A phenylalanine on a strand near the C-terminus marked the binding site of the target, a bacterial DUF882 domain-containing protein. Hydrophobic strand residues surrounded it, and arginine-rich loops lay nearby.

Target sequence: MPSLSPHFRLEELACRCGCGGEAQPEILANLTRVVLMLERVRLAIGHKPIRITSGYRCAKHNKAVGGRPQSLHLTGRAADIQVDDLLPSQLQAIVIKSVPEAHGIGRHARFTHLDVRGFRLIFDYS

Starting minibinder of 86 residues: NELKEFLLAVFKIALSFYLGEENIEEKSEKLLDKFIEYVQKNEGVIILEEAVKELMKLKGFSDEEIEKNSKKVLKELNKYVKEFSQ

Backbone model:
């Protein structure tokens, strides 16, 4: 799969069901915005690798994993991430302070939700 | 825009504690203006739990009422936020 940015390939944000829906032009455009934001996160954390646990979800996969009907994952505008060398709370603090391109910031004890919703909102995920 | 839609939803949820208030639209406009000032002073960042407390304060709730009730308002707002996050 092609690279969307210097450090992120489309495969990393693809629907885990394997449908290929991430190739739709509107989804791909949104995922490009997401990975550009993730490049800024990577810079802010000292170039540490970012693991993407969930990116784009097609409607079928979103329903199967208990996702919400209006989830930003459905349009490729969100990514759930982890960084092995950081606690989720440490990552969240860095993103809040240093990454204005991350708009929605969902704090979870085991991962971090990030999105490009158009305004900065910090909230508890669960 | 998405920010305005979010702020309207926040107002509707927060104002549900004020059932039976007349002239809600007029009071909501003044409250919206003050909340926009809060967001601008916070560099465009909305921290949900703090925003709930600020809205309750602007609406005239005492510190004791905010401490008692802000978690309930936050719980309802999280349902709305979950629709776009999960």
């Amino acid at each position: 799969m092609p690279s969307l940015s210097p450090h992120f390939r489309l495969e990393e944000l693809a629907c885990r069901c394997g449908c290929g829906g991430e190739a739709q032009p509107e989804i791909l455009a949104n995922l490009t915005r997401v990975v550009l934001m993730l490049e800024r996160v990577r810079l802010a954390i000292g170039h540490k690798p970012i693991r993407i646990t969930s990116g784009y979800r097609c409607a079928k996969h979103n329903k199967a994993v208990g996702g919400r009907p209006q989830s930003l994952h459905l349009t490729g505008r969100a990514a759930d991430i982890q960084v092995d060398d950081l606690l989720p709370s440490q990552l969240q603090a860095i993103v809040i302070k240093s990454v204005p391109e991350a708009h929605g910031i969902g704090r979870h004890a085991r991962f971090t939700h990030l999105d490009v919703r158009g305004f900065r909102l910090i909230f508890d995920y669960s | 825009n998405e920010l305005k839609e979010f702020l309207l939803a926040v107002f509707k949820i927060a104002l549900s504690f004020y059932l039976g208030e007349e002239n809600i639209e007029e009071k909501s406009e003044k409250l919206l203006d003050k909340f926009i000032e809060y967001v601008q002073k916070n560099e465009g960042v909305i921290i949900l739990e703090e925003a709930v407390k600020e809205l309750m304060k602007l609406k005239g709730f005492s510190d004791e009422e905010i401490e008692k009730n802000s978690k309930k308002v936050l719980k309802e707002l999280n349902k709305y936020v979950k629709e776009f996050s999960q």

In the starting design, binder helix 1 rested on target F119 and L121, while binder I46 and L48 formed backbone hydrogen bonds with target R120 and I122. Binder L48, V81 and S85 met the phenylalanine, target F123, and the binder's C-terminus ran along the target's R68 to L72 stretch.

All structures and binding effects described here were computed, not measured. In each round, changes were made to the parent sequence, the best binder design up to that point, and were kept only if they improved on it.

## Round 1: the end of helix 4

With K to R at position 82, E to N at position 83 and F to S at position 84, predicted affinity decreased. Binder N83 and S84 kept their backbone hydrogen bonds to target S71 and L72. However, the salt bridge to target R68 disappeared, as did the aromatic packing against target Q70 and L72, and R82 made only glancing contact. The shorter side chains probably gave up useful contacts.

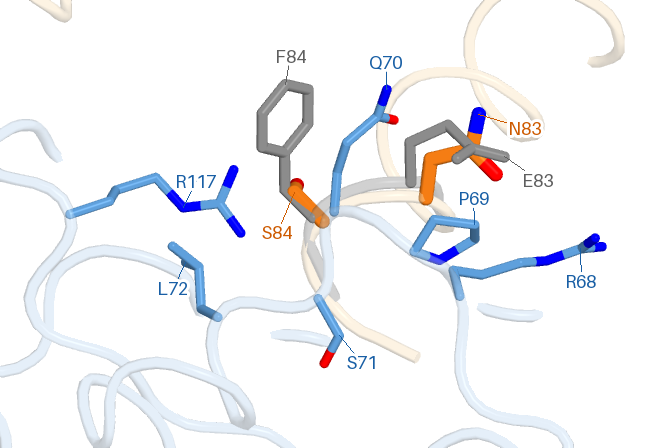
E to N at position 83 and F to S at position 84 near target R68, Q70 and L72, with old side chains gray, new ones orange and target residues blue. In every panel, a dashed line is a polar contact in that particular model; only those that persist from model to model count as bonds in the text.

## Round 2: positions 49, 81 and 85

On this prediction, E to D at position 49, V to N at position 81 and S to D at position 85 made binding much weaker. Binder D49 lost the salt bridge to target R107, and D85 lost the hydrogen bonds to target H113 and R117. N81 bonded to R117 but no longer packed against target L121 and F123, a greasy surface likely to suit valine better than an amide.

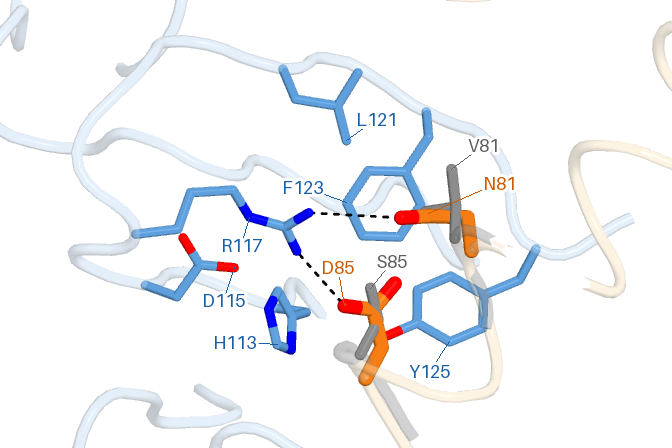
S to D at position 85 and V to N at position 81, with target H113, R117, L121 and F123.

## Round 3: positions 3, 81 and 86

Modelled next were L to F at position 3, V to I at position 81 and Q to E at position 86, which appeared to impair binding severely. The enlarged hydrophobic residues kept their partners, although binder E2 slipped off target F119. Binder E86 exchanged target Y125 for R68. Crowding was possible, but the contacts did not account for so large a loss.

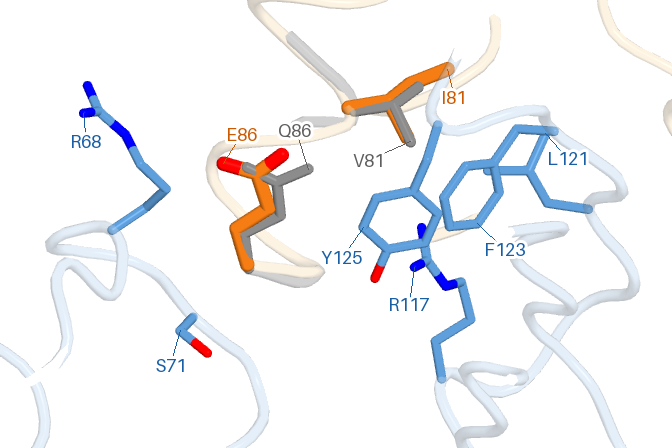
Q to E at position 86 and V to I at position 81, with target R68, L121, F123 and Y125.

## Round 4: positions 6, 82 and 84

The variant with F to Y at position 6, K to L at position 82 and F to A at position 84 was predicted to bind more weakly than the parent sequence. Binder Y6 still covered target F119 and L121, and L82 gained packing against F123 and Y125. Binder A84 no longer reached target Q70, and E2 left F119. As in round 1, removing the ring at position 84 may have contributed.

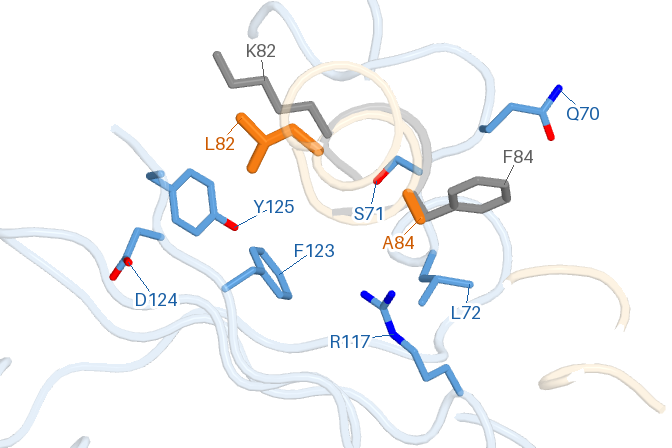
F to A at position 84 and K to L at position 82, with target Q70, L72, F123 and Y125.

## Round 5: positions 3, 33 and 43

Swapping L to R at position 3, D to E at position 33 and E to G at position 43 gave a stronger predicted binder, which became the parent sequence. Binder R3 lay against target F119 as leucine had; arginine can offer an aromatic ring both its aliphatic stem and its flat, charged tip. Positions 33, in helix 2, and 43, in a loop, had no stable contact with the target, and their share was unresolved.

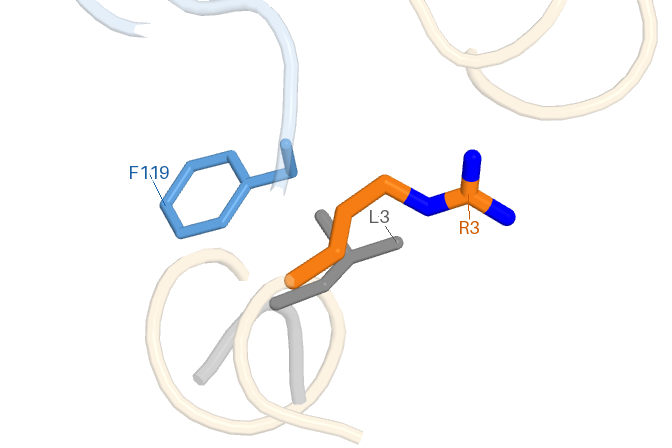
L to R at position 3, beside target F119.

## Round 6: helix 1 and the loop

E to K at position 2, F to D at position 6 and I to Y at position 46 seemed to diminish predicted affinity sharply, and the complex could not be modelled reliably. In the parent sequence, E2 paired with target R77, while F6 and I46 covered target F119 and L121. Charge reversal, a carboxylate on a hydrophobic patch and a bulkier loop residue were all plausible causes.

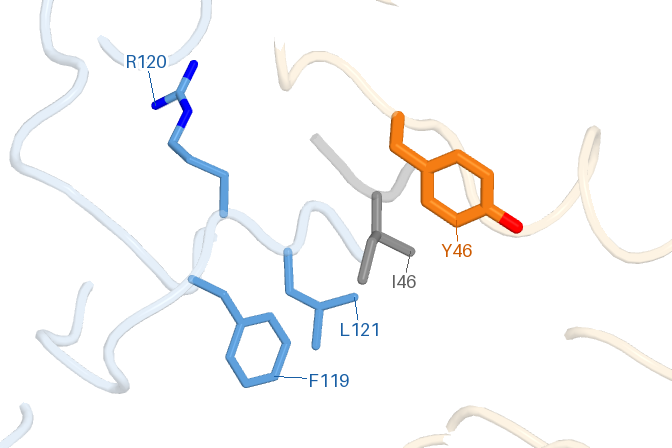
I to Y at position 46, laid onto the earlier design's pose, with target F119, R120 and L121.

## Round 7: arginine substitutions

Given L to R at position 48, K to R at position 82 and E to R at position 83, computed affinity fell steeply. Binder R48, in helix 3, found target Q92 and D124 but abandoned the packing on L121 and F123 and the backbone bond to I122. Binder R83 lost the salt bridge to target R68, and neighbouring contacts with target F119 and R120 loosened. The new polar bonds, including one from R82 to target Y125, apparently could not compensate.

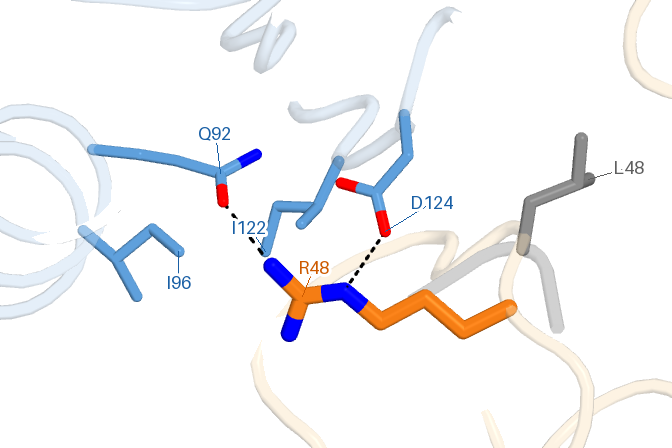
L to R at position 48, with the old binder laid onto the new pose, near target Q92, I122 and D124.

## Round 8: positions 46 and 84

According to the prediction, I to R at position 46 and F to N at position 84 made binding far weaker, leaving no trustworthy arrangement of the complex. Binder I46 had joined hydrophobic packing to backbone pairing, and F84 had rested on target Q70. Arginine was probably a poor fit near target R120, though the two changes could not be separated.

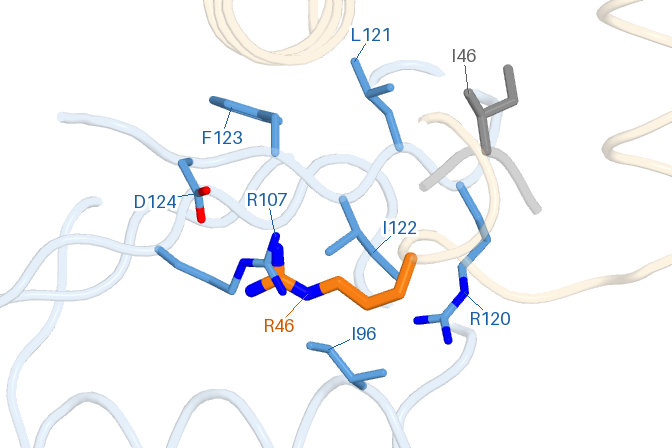
I to R at position 46, laid onto the earlier design's pose, with target R120, L121 and I122.

## Round 9: helices 1 and 2

This model combined R to L at position 3, E to L at position 29 and K to D at position 30, and binding appeared to suffer. Binder L3 still touched target F119, and the helix 2 positions stayed off the interface. The result agreed with a preference for arginine at position 3 without isolating it.

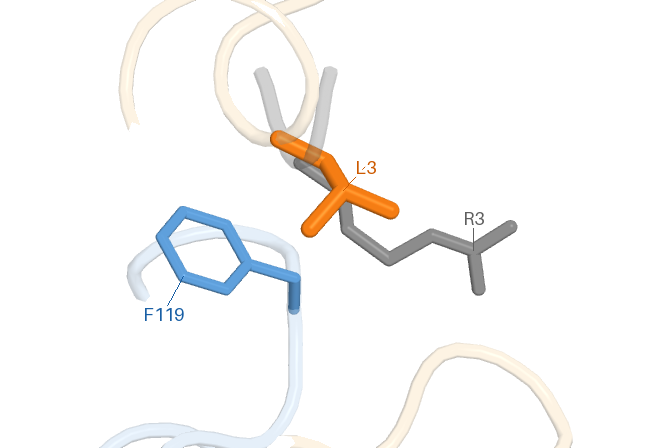
R to L at position 3, beside target F119.

## Round 10: positions 8 and 18

For the variant carrying L to K at position 8 and Y to L at position 18, predicted binding was stronger, and it became the parent sequence. Neither helix 1 position engaged the target before or after. Any benefit was presumably indirect, perhaps through the binder's own fold.

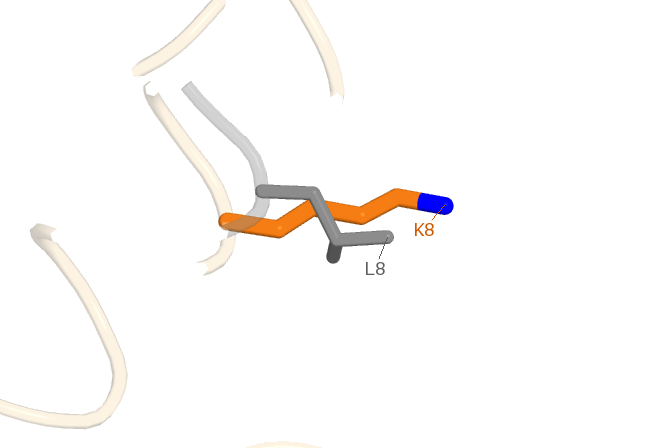
L to K at position 8, with no target residue close enough to be drawn.

## Round 11: positions 3 and 81

Introducing R to L at position 3 and V to I at position 81 produced a much weaker predicted binder. The residues still met target F119 and F123, respectively, but binder Q86 lost a hydrogen bond to the backbone of target G66. Both variants containing I81 had now fared very poorly, suggesting little room for an extra methyl group, although both also changed position 3.

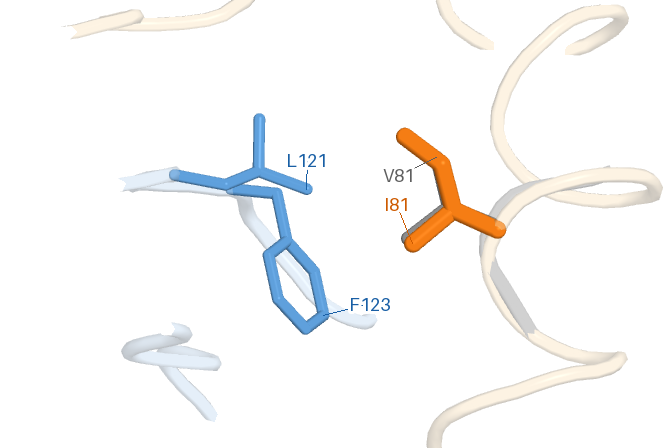
V to I at position 81, with target L121 and F123.

## Round 12: positions 7 and 77

L to F at position 7 and L to F at position 77 seemed to reduce modelled affinity greatly. Neither binder position contacted the target, and other residues actually gained contacts with target L121, Q70 and R117. The interface therefore offered no explanation; the larger rings may have strained the packing of helices 1 and 4.

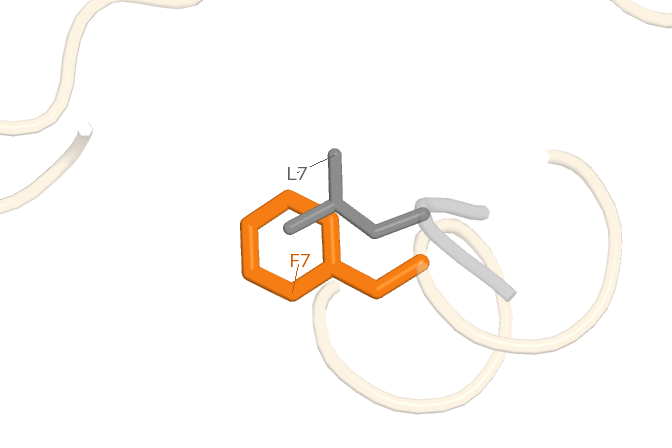
L to F at position 7, with no target residue near enough to be shown.

## Round 13: positions 17, 19 and 82

With F to V at position 17, L to F at position 19 and K to Q at position 82, predicted affinity stayed about the same, so the parent sequence was retained. Binder Q82 packed on target Y125 and bonded to its backbone, as lysine by then did, suggesting that the charge was dispensable. The helix 1 changes lay off the interface. Binder V81 gained contact with target L121, and S85 with R117, without evident net benefit.

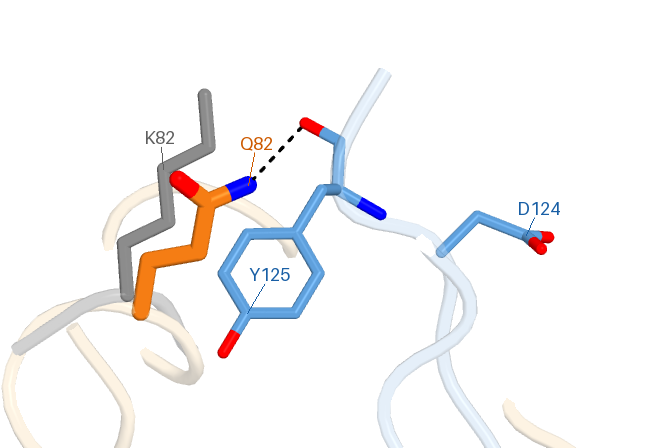
K to Q at position 82, with target D124 and Y125.

## Round 14: positions 47 and 84

On this prediction, I to K at position 47 and F to P at position 84 weakened binding greatly. Binder K47 still lay on target I122, but the pose shifted. P84 moved toward target R57, G66 and G67 and lost the backbone bond to L72, while binder S85 came away from target H113. Proline lacks an amide hydrogen and restricts the backbone, which probably disturbed this segment.

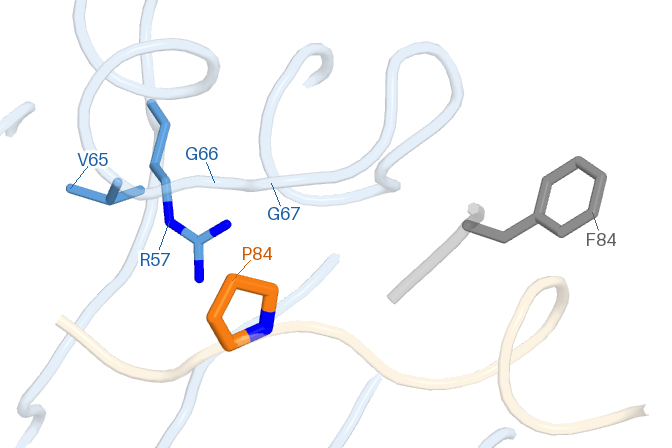
F to P at position 84, with the old binder laid onto the new pose, near target R57, G66 and G67.

## Round 15: positions 11, 28 and 82

When F to V at position 11, S to N at position 28 and K to Q at position 82 were modelled, binding appeared enhanced, and the variant became the parent sequence. Binder Q82 preserved the contacts with target Y125, while V81 reached target L121 and S85 bonded to R117. These features had also appeared in round 13, so the difference probably involved the accompanying changes, although neither V11 nor N28 touched the target.

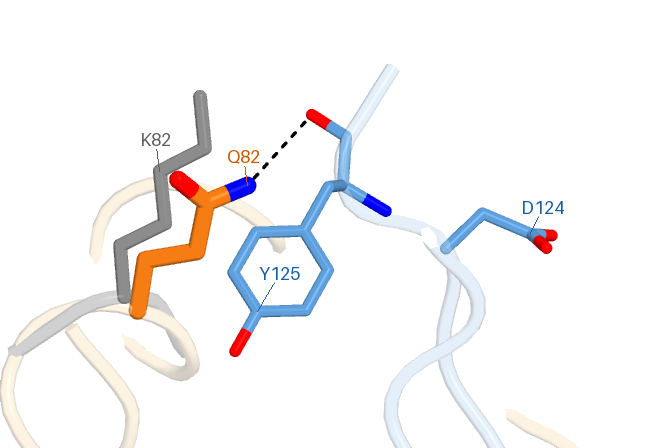
K to Q at position 82, beside target D124 and Y125.

## Round 16: the two termini

The variant with E to W at position 2, F to Q at position 84 and Q to Y at position 86 was predicted to bind far more weakly. Binder W2 stayed on target F119 but could not form the salt bridge to R77, and Q84 lost the packing on target Q70. Y86 gained target R57, G66 and Y125 while giving up R68 packing and the S71 bond. The added aromatic surface apparently did not repay these losses.

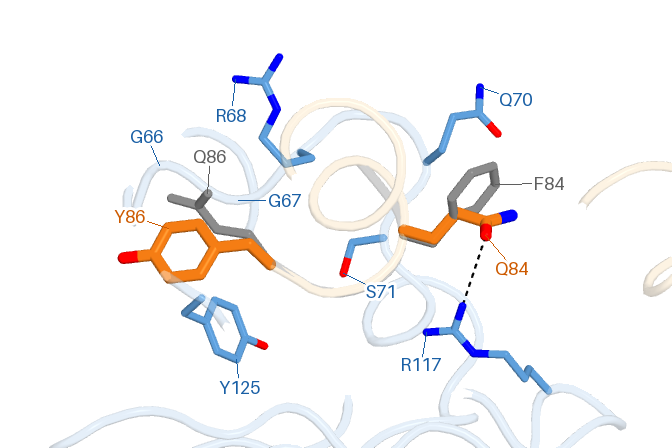
Q to Y at position 86 and F to Q at position 84, with target G66, R68, Q70 and Y125.

## Round 17: positions 48 and 86

Swapping L to A at position 48 and Q to E at position 86 left a weaker predicted binder. Binder A48 kept the backbone bond to target I122 and touched F123, but fell short of L121. E86 traded R68 packing and the S71 bond for target R57 and Y125. The loss was milder than in round 7, consistent with alanine preserving the backbone pairing, though the other changes differed.

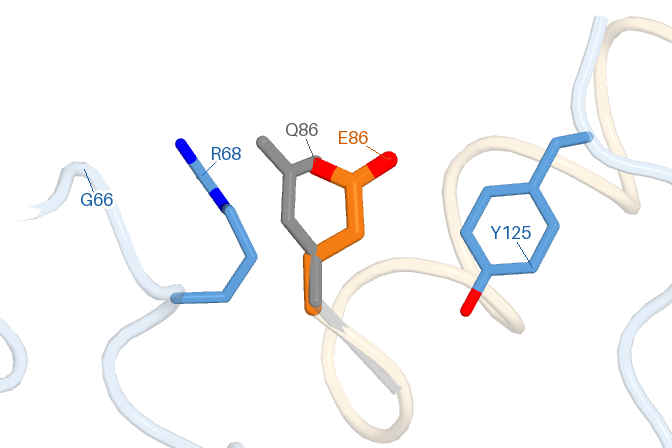
Q to E at position 86, with target G66, R68 and Y125.

## What the predictions favored

The best design came from round 15 and was predicted to bind far better than the starting design, with a confidently modelled interface. It carried R3, K8, V11, L18, N28, E33, G43 and Q82, of which only R3 and Q82 contacted the target.

Final sequence: NERKEFLKAVVKIALSFLLGEENIEEKNEKLLEKFIEYVQKNGGVIILEEAVKELMKLKGFSDEEIEKNSKKVLKELNKYVQEFSQ

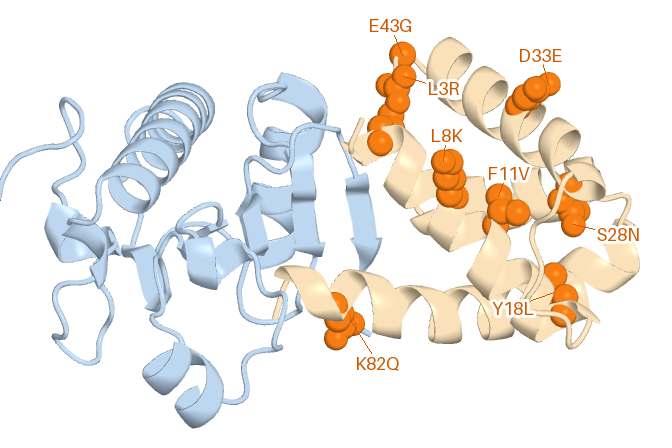
The final complex, with the target pale blue, the binder pale orange and side chains differing from the start as orange spheres.

Because changes always came in groups, preferences at single positions remained inferences. The predictions favored hydrophobic cover for target F119, L121 and F123, supplied by binder F6, I46, L48 and a compact V81, with the backbones of I46 and L48 bonded to target R120 and I122. Around this core, they favored glutamates at binder positions 2 and 83 facing target R77 and R68, and arginine at position 3 against F119. At the binder's C-terminus, they favored phenylalanine at position 84 against target Q70, a small serine at 85 for H113 and R117, and glutamine at 86. Position 82 accepted glutamine or lysine beside target Y125.

The predictions argued against charged or polar residues on the hydrophobic patch, loss of either glutamate, proline at position 84, and extra bulk at position 81 or at positions 7 and 77 together. Additional contacts alone did not signal stronger predicted binding.